The target is a bacterial NIPSNAP domain-containing protein, possibly a single domain of it: MDVQFGKLGAALEIIKEWGAEKKKSSGFAKSTGGVVYTGYIGVSAAHIVDEYVFNSLDEFEKALADMAQPQFKPFAERMAQVIIPGTQKWQIFKIIG

The starting antibody Fv, with its heavy chain (HC) and light chain (LC) each numbered sequentially: VH: EVKLLESGPGLVQPSQTLSLTCTVSGFSLLLSIVSWVRQPPGKGLEWIAAIQLFGITNYNSALKSRLSINRDTSKSQVFLKMNSLQTEDTAIYFCTRDSLRGEIEYWGPGTMVTVSS VL: DIQMTQSPPSLSASLGDKVTITCQASQDIGNELAWYQQKPGKAPRQLIRYDSSRALGTPSRFSGSGSGRDFSFSISNVASEDIASYYCLQDKSLKTFGAGTKLEIK

Predicted structure:
């Protein structure tokens, strides 16, 4: 996802707070990760990647179902104010080795 | 097998609210992106809204003030509402499943909506 | 918002011709462009993804090329079943279709 001009610090703070709530009160507690990247070389510094690792797709799906709980809604609304609309992209990888 | 099926009112009057439902099967809405695309008769395609993972919504900027997209993942349904209909909103409305990268992979057959007095 | 300028708006070809359709983005979209075919009365179908990769089941006479802001779609050896409208779609930020190109056979 790409942040609006001057909004990187705000976006990273929202991700940190949201990640803490995910770990506290959802199936994201079963994940290893919550690693956040920004671009450095060859990728824009305004580009953010938020990465989680789960033991199965089923565990991830259950964690996503928990995101409907009311404590998570304010985070999504706050992120929408700092992200360029429609730049959220999703990738799911299977770890082999 | 991925299937999408639109349903809606067919004929509506100007100033009313359009309500459309997309019923899906063969995939999980929790892990998916669903869009709505419309096409006025004899004209081109216009993307109008999407709902994605975490329930994140996106709207065509010109239509955003009139649009609402929601879903019920337990019923495998996606809903579109459009307020303040005008005759220019007459179109075939398609629901689509988009790839996680964002391109459109699967299309429903579409449902015709006519806005007329 | 990203605008897509597609040309030409219509095209008339003879069987066996090679035809080319272009799309220009208002900003750099990398390779985040796809091409769709829509036959009369049908839902569109994807022919090209990632600007140049054929979708499953796309005949080899269909090709895409370009990058950044300038993209081309070509049909070699045009056949009667190719009578359709063709659209580019960007998905870099939101989604925007080109205005479309209607292909007719002489």
């Amino acid at each position: 996802m790409d942040v609006q001009f001057g909004k990187l610090g705000a976006a990273l703070e929202i991700i940190k707070e949201w990640g803490a709530e995910k770990k506290k009160s959802s199936g994201f507690a079963k994940s290893t990760g919550g690693v956040v990247y920004t671009g450095y070389i060859g990728v824009s510094a305004a580009h953010i990647v938020d990465e989680y690792v789960f033991n199965s797709l089923d565990e991830f799906e259950k964690a996503l179902a928990d995101m409907a709980q009311p404590q998570f809604k304010p985070f999504a609304e706050r992120m929408a104010q700092v992200i360029i609309p429609g730049t959220q992209k999703w990738q799911i990888f299977k770890i082999i080795g | 097998e991925v299937k999408l099926l639109e349903s809606g009112p067919g004929l509506v009057q100007p100033s009313q609210t359009l309500s459309l439902t997309c019923t899906v099967s063969g995939f999980s809405l929790l892990l998916s992106i669903v869009s709505w695309v419309r096409q006025p008769p004899g004209k081109g395609l216009e993307w109008i809204a999407a709902i994605q993972l975490f329930g994140i919504t996106n709207y065509n900027s010109a239509l955003k003030s009139r649009l609402s997209i929601n879903r019920d993942t337990s019923k495998s349904q996606v809903f579109l509402k459009m307020n303040s209909l005008q005759t220019e909103d007459t179109a075939i409305y398609f629901c689509t499943r988009d790839s996680l990268r964002g391109e459109i992979e699967y299309w429903g057959p579409g449902t015709m909506v006519t806005v007329s007095s | 918002d990203i605008q897509m300028t597609q040309s030409p708006p219509s095209l008339s070809a003879s069987l066996g011709d090679k035809v080319t359709i272009t799309c220009q983005a208002s900003q750099d979209i990398g390779n985040e462009l796809a091409w769709y075919q829509q036959k009369p009365g049908k839902a569109p179908r994807q022919l090209i993804r990632y600007d140049s990769s054929r979708a499953l089941g796309t005949p080899s006479r269909f090709s895409g090329s370009g990058s950044g802001r300038d993209f081309s779609f070509s049909i070699s050896n045009v056949a009667s079943e190719d009578i359709a409208s063709y659209y580019c779609l960007q998905d870099k930020s939101l989604k925007t279709f080109g205005a479309g190109t209607k292909l007719e056979i002489k």

All structures and binding outcomes here are computed predictions, and none is measured in an experiment.

What does HC Q52W+L100F do to the starting design? Predicted binding is greatly reduced. Originally, HC Q52 hydrogen-bonds to target W90, while HC L100 rests against target W90 and I92 and makes a backbone hydrogen bond with W90. Two added aromatic rings may crowd this spot, but the variant cannot be placed reliably, so its contacts are unknown.

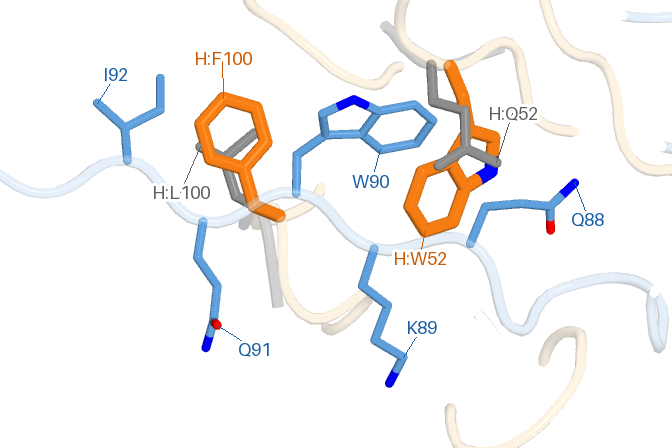
HC Q52W+L100F near target K89, W90 and I92, with old side chains gray, new ones orange and target residues blue. Dashes in these pictures mark polar contacts in a single prediction; only those that persist from model to model count as bonds in the text.

How does HC L30F+L31S fare? It sharply reduces predicted binding. These CDR-H1 leucines lie along a target helix, HC L30 against E61, L64 and A65, and HC L31 against L57, F60 and E61. Enlarging one and making the other small and polar may spoil that fit, though again no dependable pose emerges.

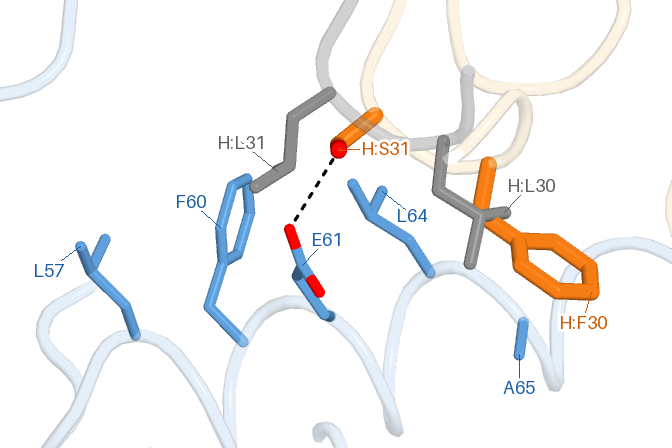
HC L30F+L31S beside target L57, F60, E61, L64 and A65.

What about HC G55Y + LC S93A? Predicted binding is improved, and this variant becomes the current lead. In CDR-H2, glycine had no steady contact, whereas tyrosine reaches target M67 and A68. In CDR-L3, alanine gives up serine's hydrogen bond to the backbone of target P85 and only grazes that loop. The added hydrophobic contact plausibly outweighs the lost bond.

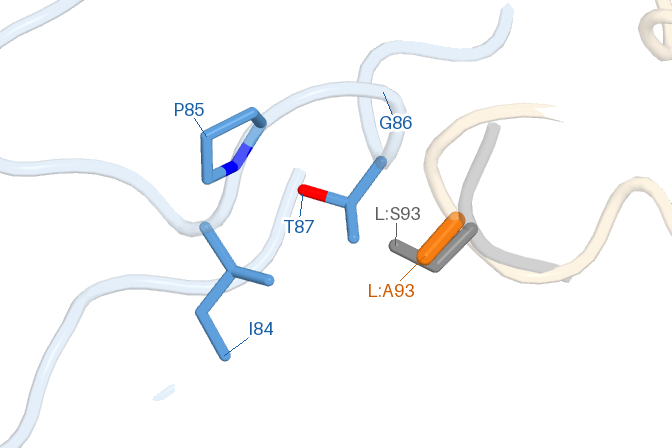
LC S93A beside target I84, P85, G86 and T87.

What happens with two valines, HC L100V + LC A93V? Predicted binding is much reduced. HC V100 keeps the backbone bond with target W90 but no longer reaches I92. LC V93 presses on target T87, and neighboring LC L94 loses its backbone bond with target P85, suggesting that the branched side chain shifts the loops.

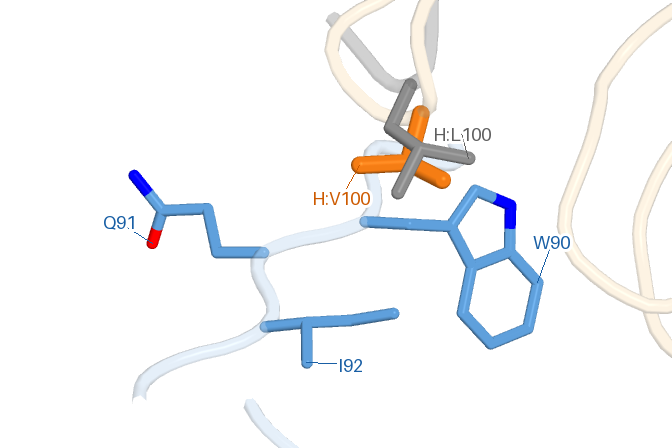
HC L100V next to target W90, Q91 and I92.

What comes of adding two acids, HC Q52D+T57E? The pair improves predicted binding and gives a new lead. HC position 52 switches its hydrogen bond from target W90 to Q88, and HC E57 brushes target A80, where threonine had no steady contact. HC I56 gains target A76, M79 and A80 while CDR-H1 loses some contacts, so the benefit may come from CDR-H2 settling differently.

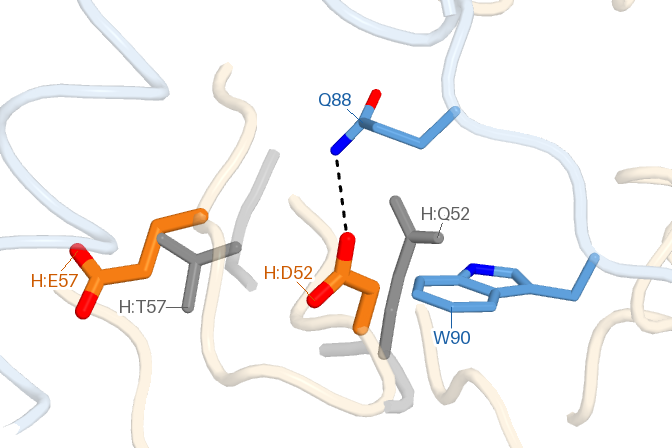
HC Q52D+T57E with target Q88 and W90.

What is the effect of HC S28N+L100Q? Predicted binding is essentially unchanged, and the current lead stays. Either residue at HC position 28 only skims target E61. HC Q100 loses leucine's backbone bond and close fit with target W90, along with the I92 contact. The contacts do not explain why this costs so little.

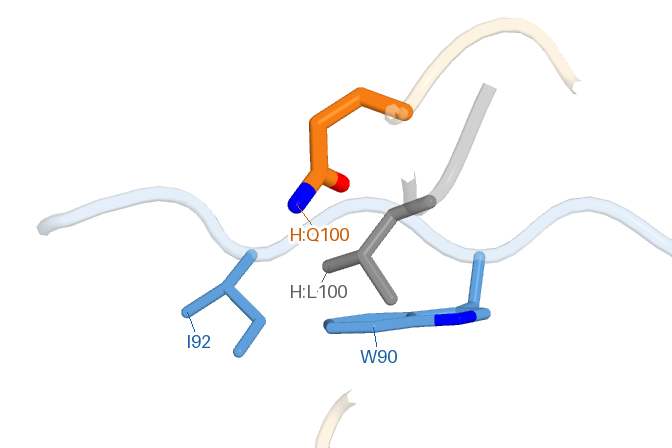
HC L100Q near target W90 and I92.

How does CDR-L3 take LC A93F+L94P? Predicted binding is heavily reduced, and no trustworthy pose is found. In the lead, LC A93 sits lightly against the target's I84–T87 loop, and LC L94 makes a backbone hydrogen bond with target P85. Proline has no backbone NH to donate, and phenylalanine may be too large.

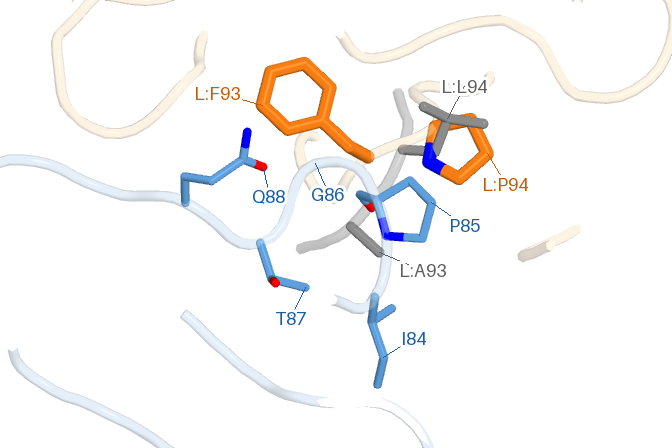
LC A93F+L94P overlaid on the earlier design's pose, beside target I84 through Q88.

What does HC R101I + LC K92R bring? Predicted binding is about level, so neither mutation is kept. In CDR-H3, isoleucine preserves arginine's hydrogen bond to target K89, which uses the binder's backbone. LC R92 forms a salt bridge with target D2, where lysine had only faint contacts, and LC E32 pairs with target K89. Exposed salt bridges often add little, since water competes for the charges.

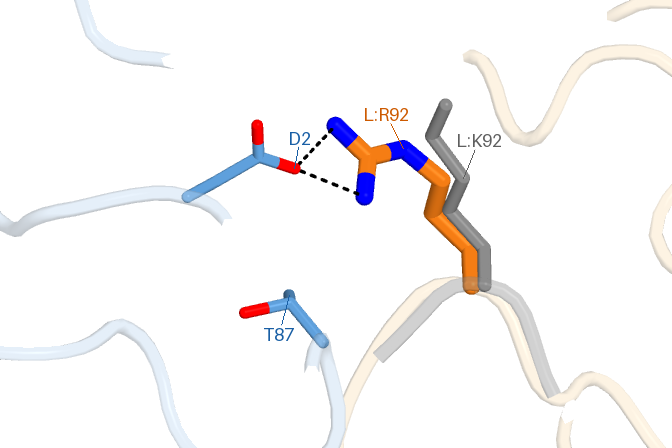
LC K92R with target D2 and T87.

And HC L30M+N58H + LC L94H? These reduce predicted binding. HC M30 covers the same helix residues as leucine, but HC H58 loses asparagine's hydrogen bonds to target G86 and Q88. LC H94 trades the backbone bond with target P85 for a bond to G86. A looser hold on this loop is a likely cause.

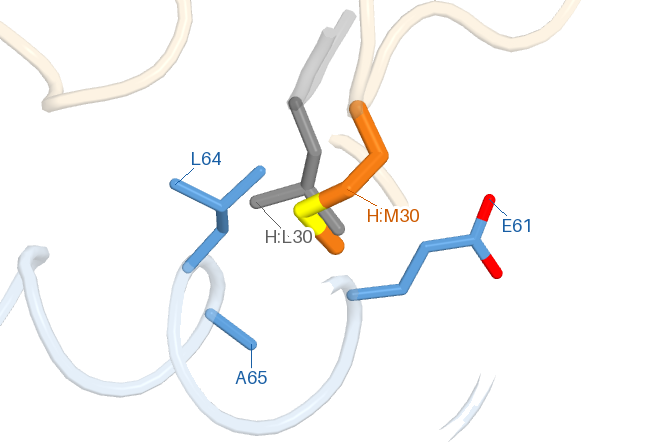
HC L30M against target E61, L64 and A65.

Where does HC D52Y+N58R+L100M leave the design? Predicted binding is reduced by a wide margin. HC M100 reproduces leucine's contacts. HC Y52 leans on target Q88 and W90 without aspartate's hydrogen bond, and HC R58 reaches target A80 and keeps the Q88 bond but loses the one to G86. The extra bulk may displace HC I56, which leaves target W18 and A76.

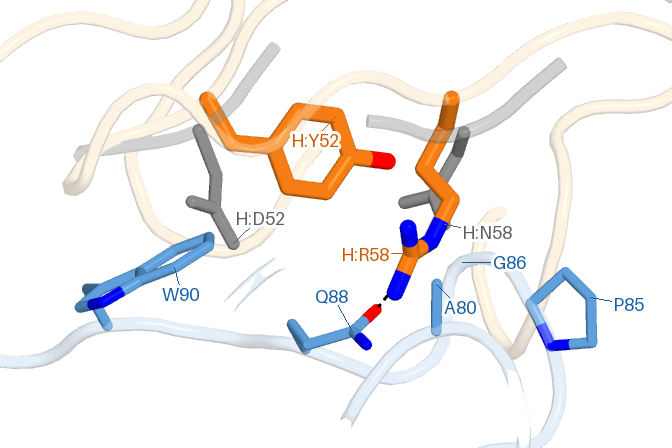
HC D52Y+N58R among target A80, P85, G86, Q88 and W90.

What follows from HC D52N+L53Y? Predicted binding is strongly reduced. HC N52 loses the hydrogen bond to target Q88. HC Y53 gives up leucine's contact with target L64 and bonds to the backbone of target W90, while HC L100 loses its own bond there. Tyrosine may be competing with CDR-H3 for that backbone.

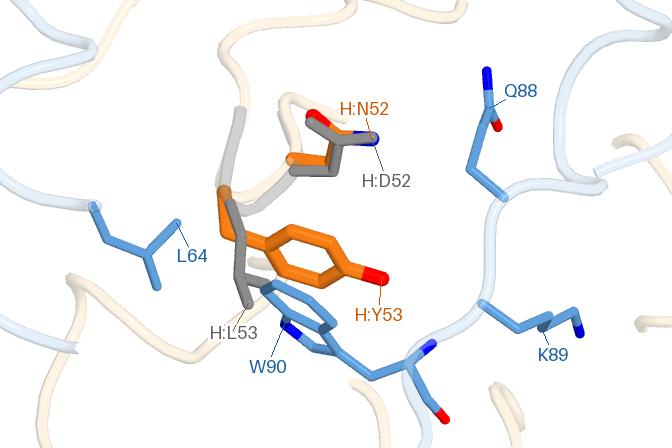
HC D52N+L53Y near target L64, Q88, K89 and W90.

How does HC F54E+I56F + LC D91S compare? Predicted binding is improved, making this the current lead. HC F54 touched target W18, K22, F28, L64, M67 and W90; glutamate stays against W90 and forms a salt bridge with K22. HC F56 leaves target W18, keeps A76, M79 and A80, and adds I83 and Q88. LC S91 retains the backbone bond to target K89. HC D52 now bonds to target W90, and HC E57 pairs with target K73. Matched charges and broader hydrophobic cover probably help, though no mutation is tested alone.

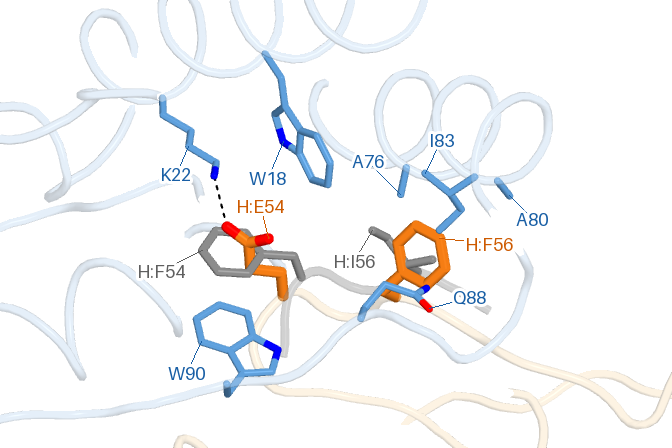
HC F54E+I56F with target W18, K22, A76, A80, I83, Q88 and W90.

What does HC E54R + LC A93V do? It reduces predicted binding severely. Arginine touches target W18 and W90 and pairs with target D50, but puts a positive charge beside target K22, formerly glutamate's partner. LC V93 again meets target T87, and LC L94 again loses its bond with target P85. Both repulsion and loop crowding could contribute.

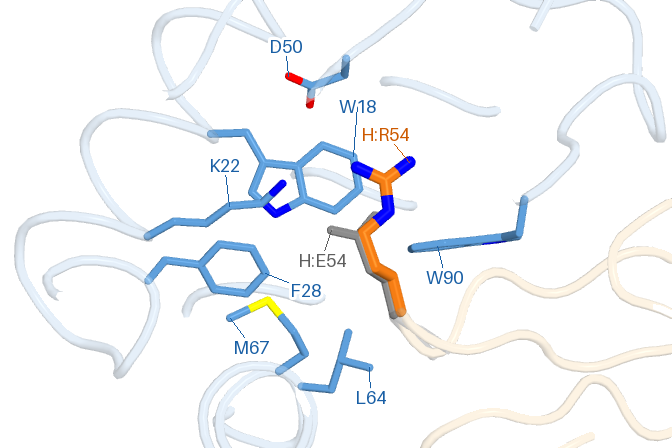
HC E54R among target W18, K22, D50 and W90.

What is the result of HC L53V+R101P? Predicted binding is reduced. Valine still contacts target L64 and W90. HC P101 touches target Q91 but loses the backbone bond to K89, and the bond between HC L100 and target W90 also disappears. Proline's constrained backbone is the likelier culprit.

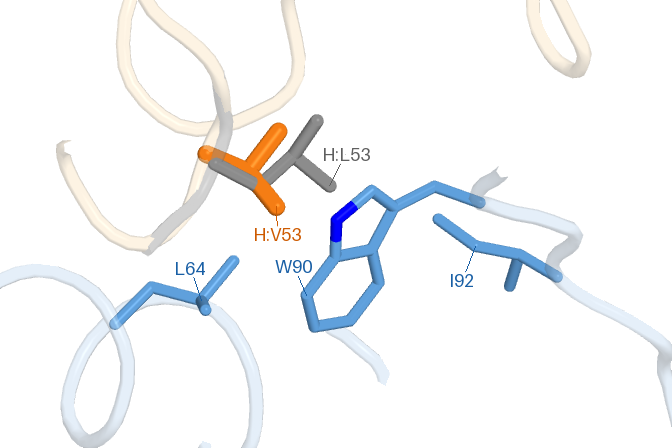
HC L53V beside target L64, W90 and I92.

What about HC D52N+E54I? Here predicted binding is reduced. HC N52 hydrogen-bonds to target Q88 instead of W90. HC I54 gains hydrophobic contact with target W18 and M67 but forfeits the K22 salt bridge, which suggests that these contacts do not make up for removing the two acids.

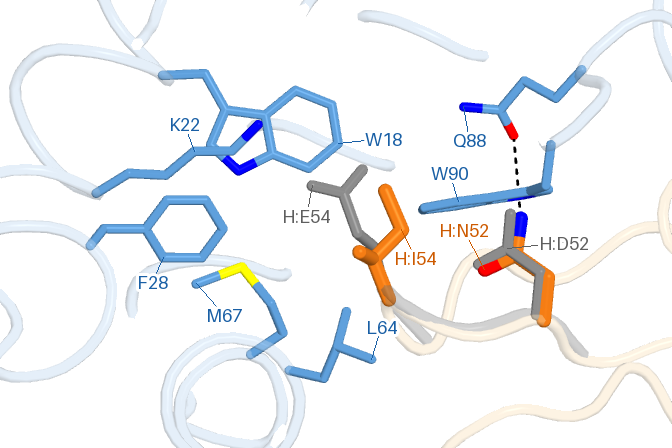
HC D52N+E54I near target W18, K22, M67, Q88 and W90.

How does HC L31F+F56P+N58I perform? Predicted binding is greatly reduced. HC F31 adds target L64 to leucine's contacts, but HC P56 abandons most of the patch that phenylalanine covered. HC I58 lies against target P85, G86 and Q88 without asparagine's hydrogen bond to G86. The CDR-H2 losses probably dominate.

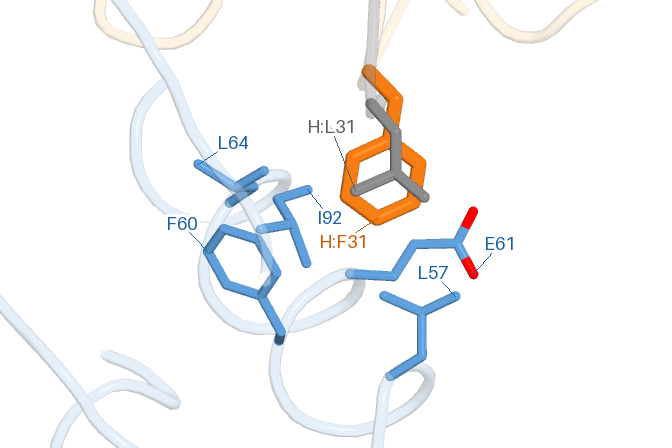
HC L31F against target L57, F60, E61 and L64.

The best design overall carries HC Q52D+F54E+G55Y+I56F+T57E + LC D91S+S93A. Its predicted binding is much improved over the start, and its interface is modelled with confidence.

Its sequence is: VH: EVKLLESGPGLVQPSQTLSLTCTVSGFSLLLSIVSWVRQPPGKGLEWIAAIDLEYFENYNSALKSRLSINRDTSKSQVFLKMNSLQTEDTAIYFCTRDSLRGEIEYWGPGTMVTVSS VL: DIQMTQSPPSLSASLGDKVTITCQASQDIGNELAWYQQKPGKAPRQLIRYDSSRALGTPSRFSGSGSGRDFSFSISNVASEDIASYYCLQSKALKTFGAGTKLEIK

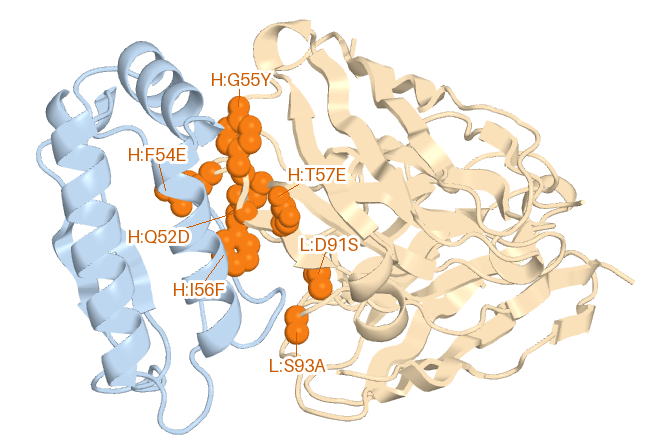
The whole final complex, with the target pale blue, the binder pale orange and side chains that differ from the start as orange spheres.

What does this target want from a binder? The predictions favor hydrophobic cover for its helices: leucines at HC 30 and 31 along target L57–A65, tyrosine at HC 55 against target M67 and A68, and phenylalanine at HC 56 over target A76, M79, A80 and I83. Around target W90, they favor aspartate at HC 52 and leucines at HC 53 and 100, though a variant with HC Q100 holds level. Glutamates at HC 54 and 57 match target K22 and K73.

The target's P85–W90 loop is held largely by hydrogen bonds involving backbone atoms, through HC N58, L100 and R101 and LC S91 and L94, and a small residue at LC 93 appears to leave room for them. The predictions argue against proline at HC 56, HC 101 or LC 94, aromatic rings at HC 52 or 53, bulk at LC 93 and positive charge beside target K22. Because every variant combines mutations, these preferences for individual positions remain inferences.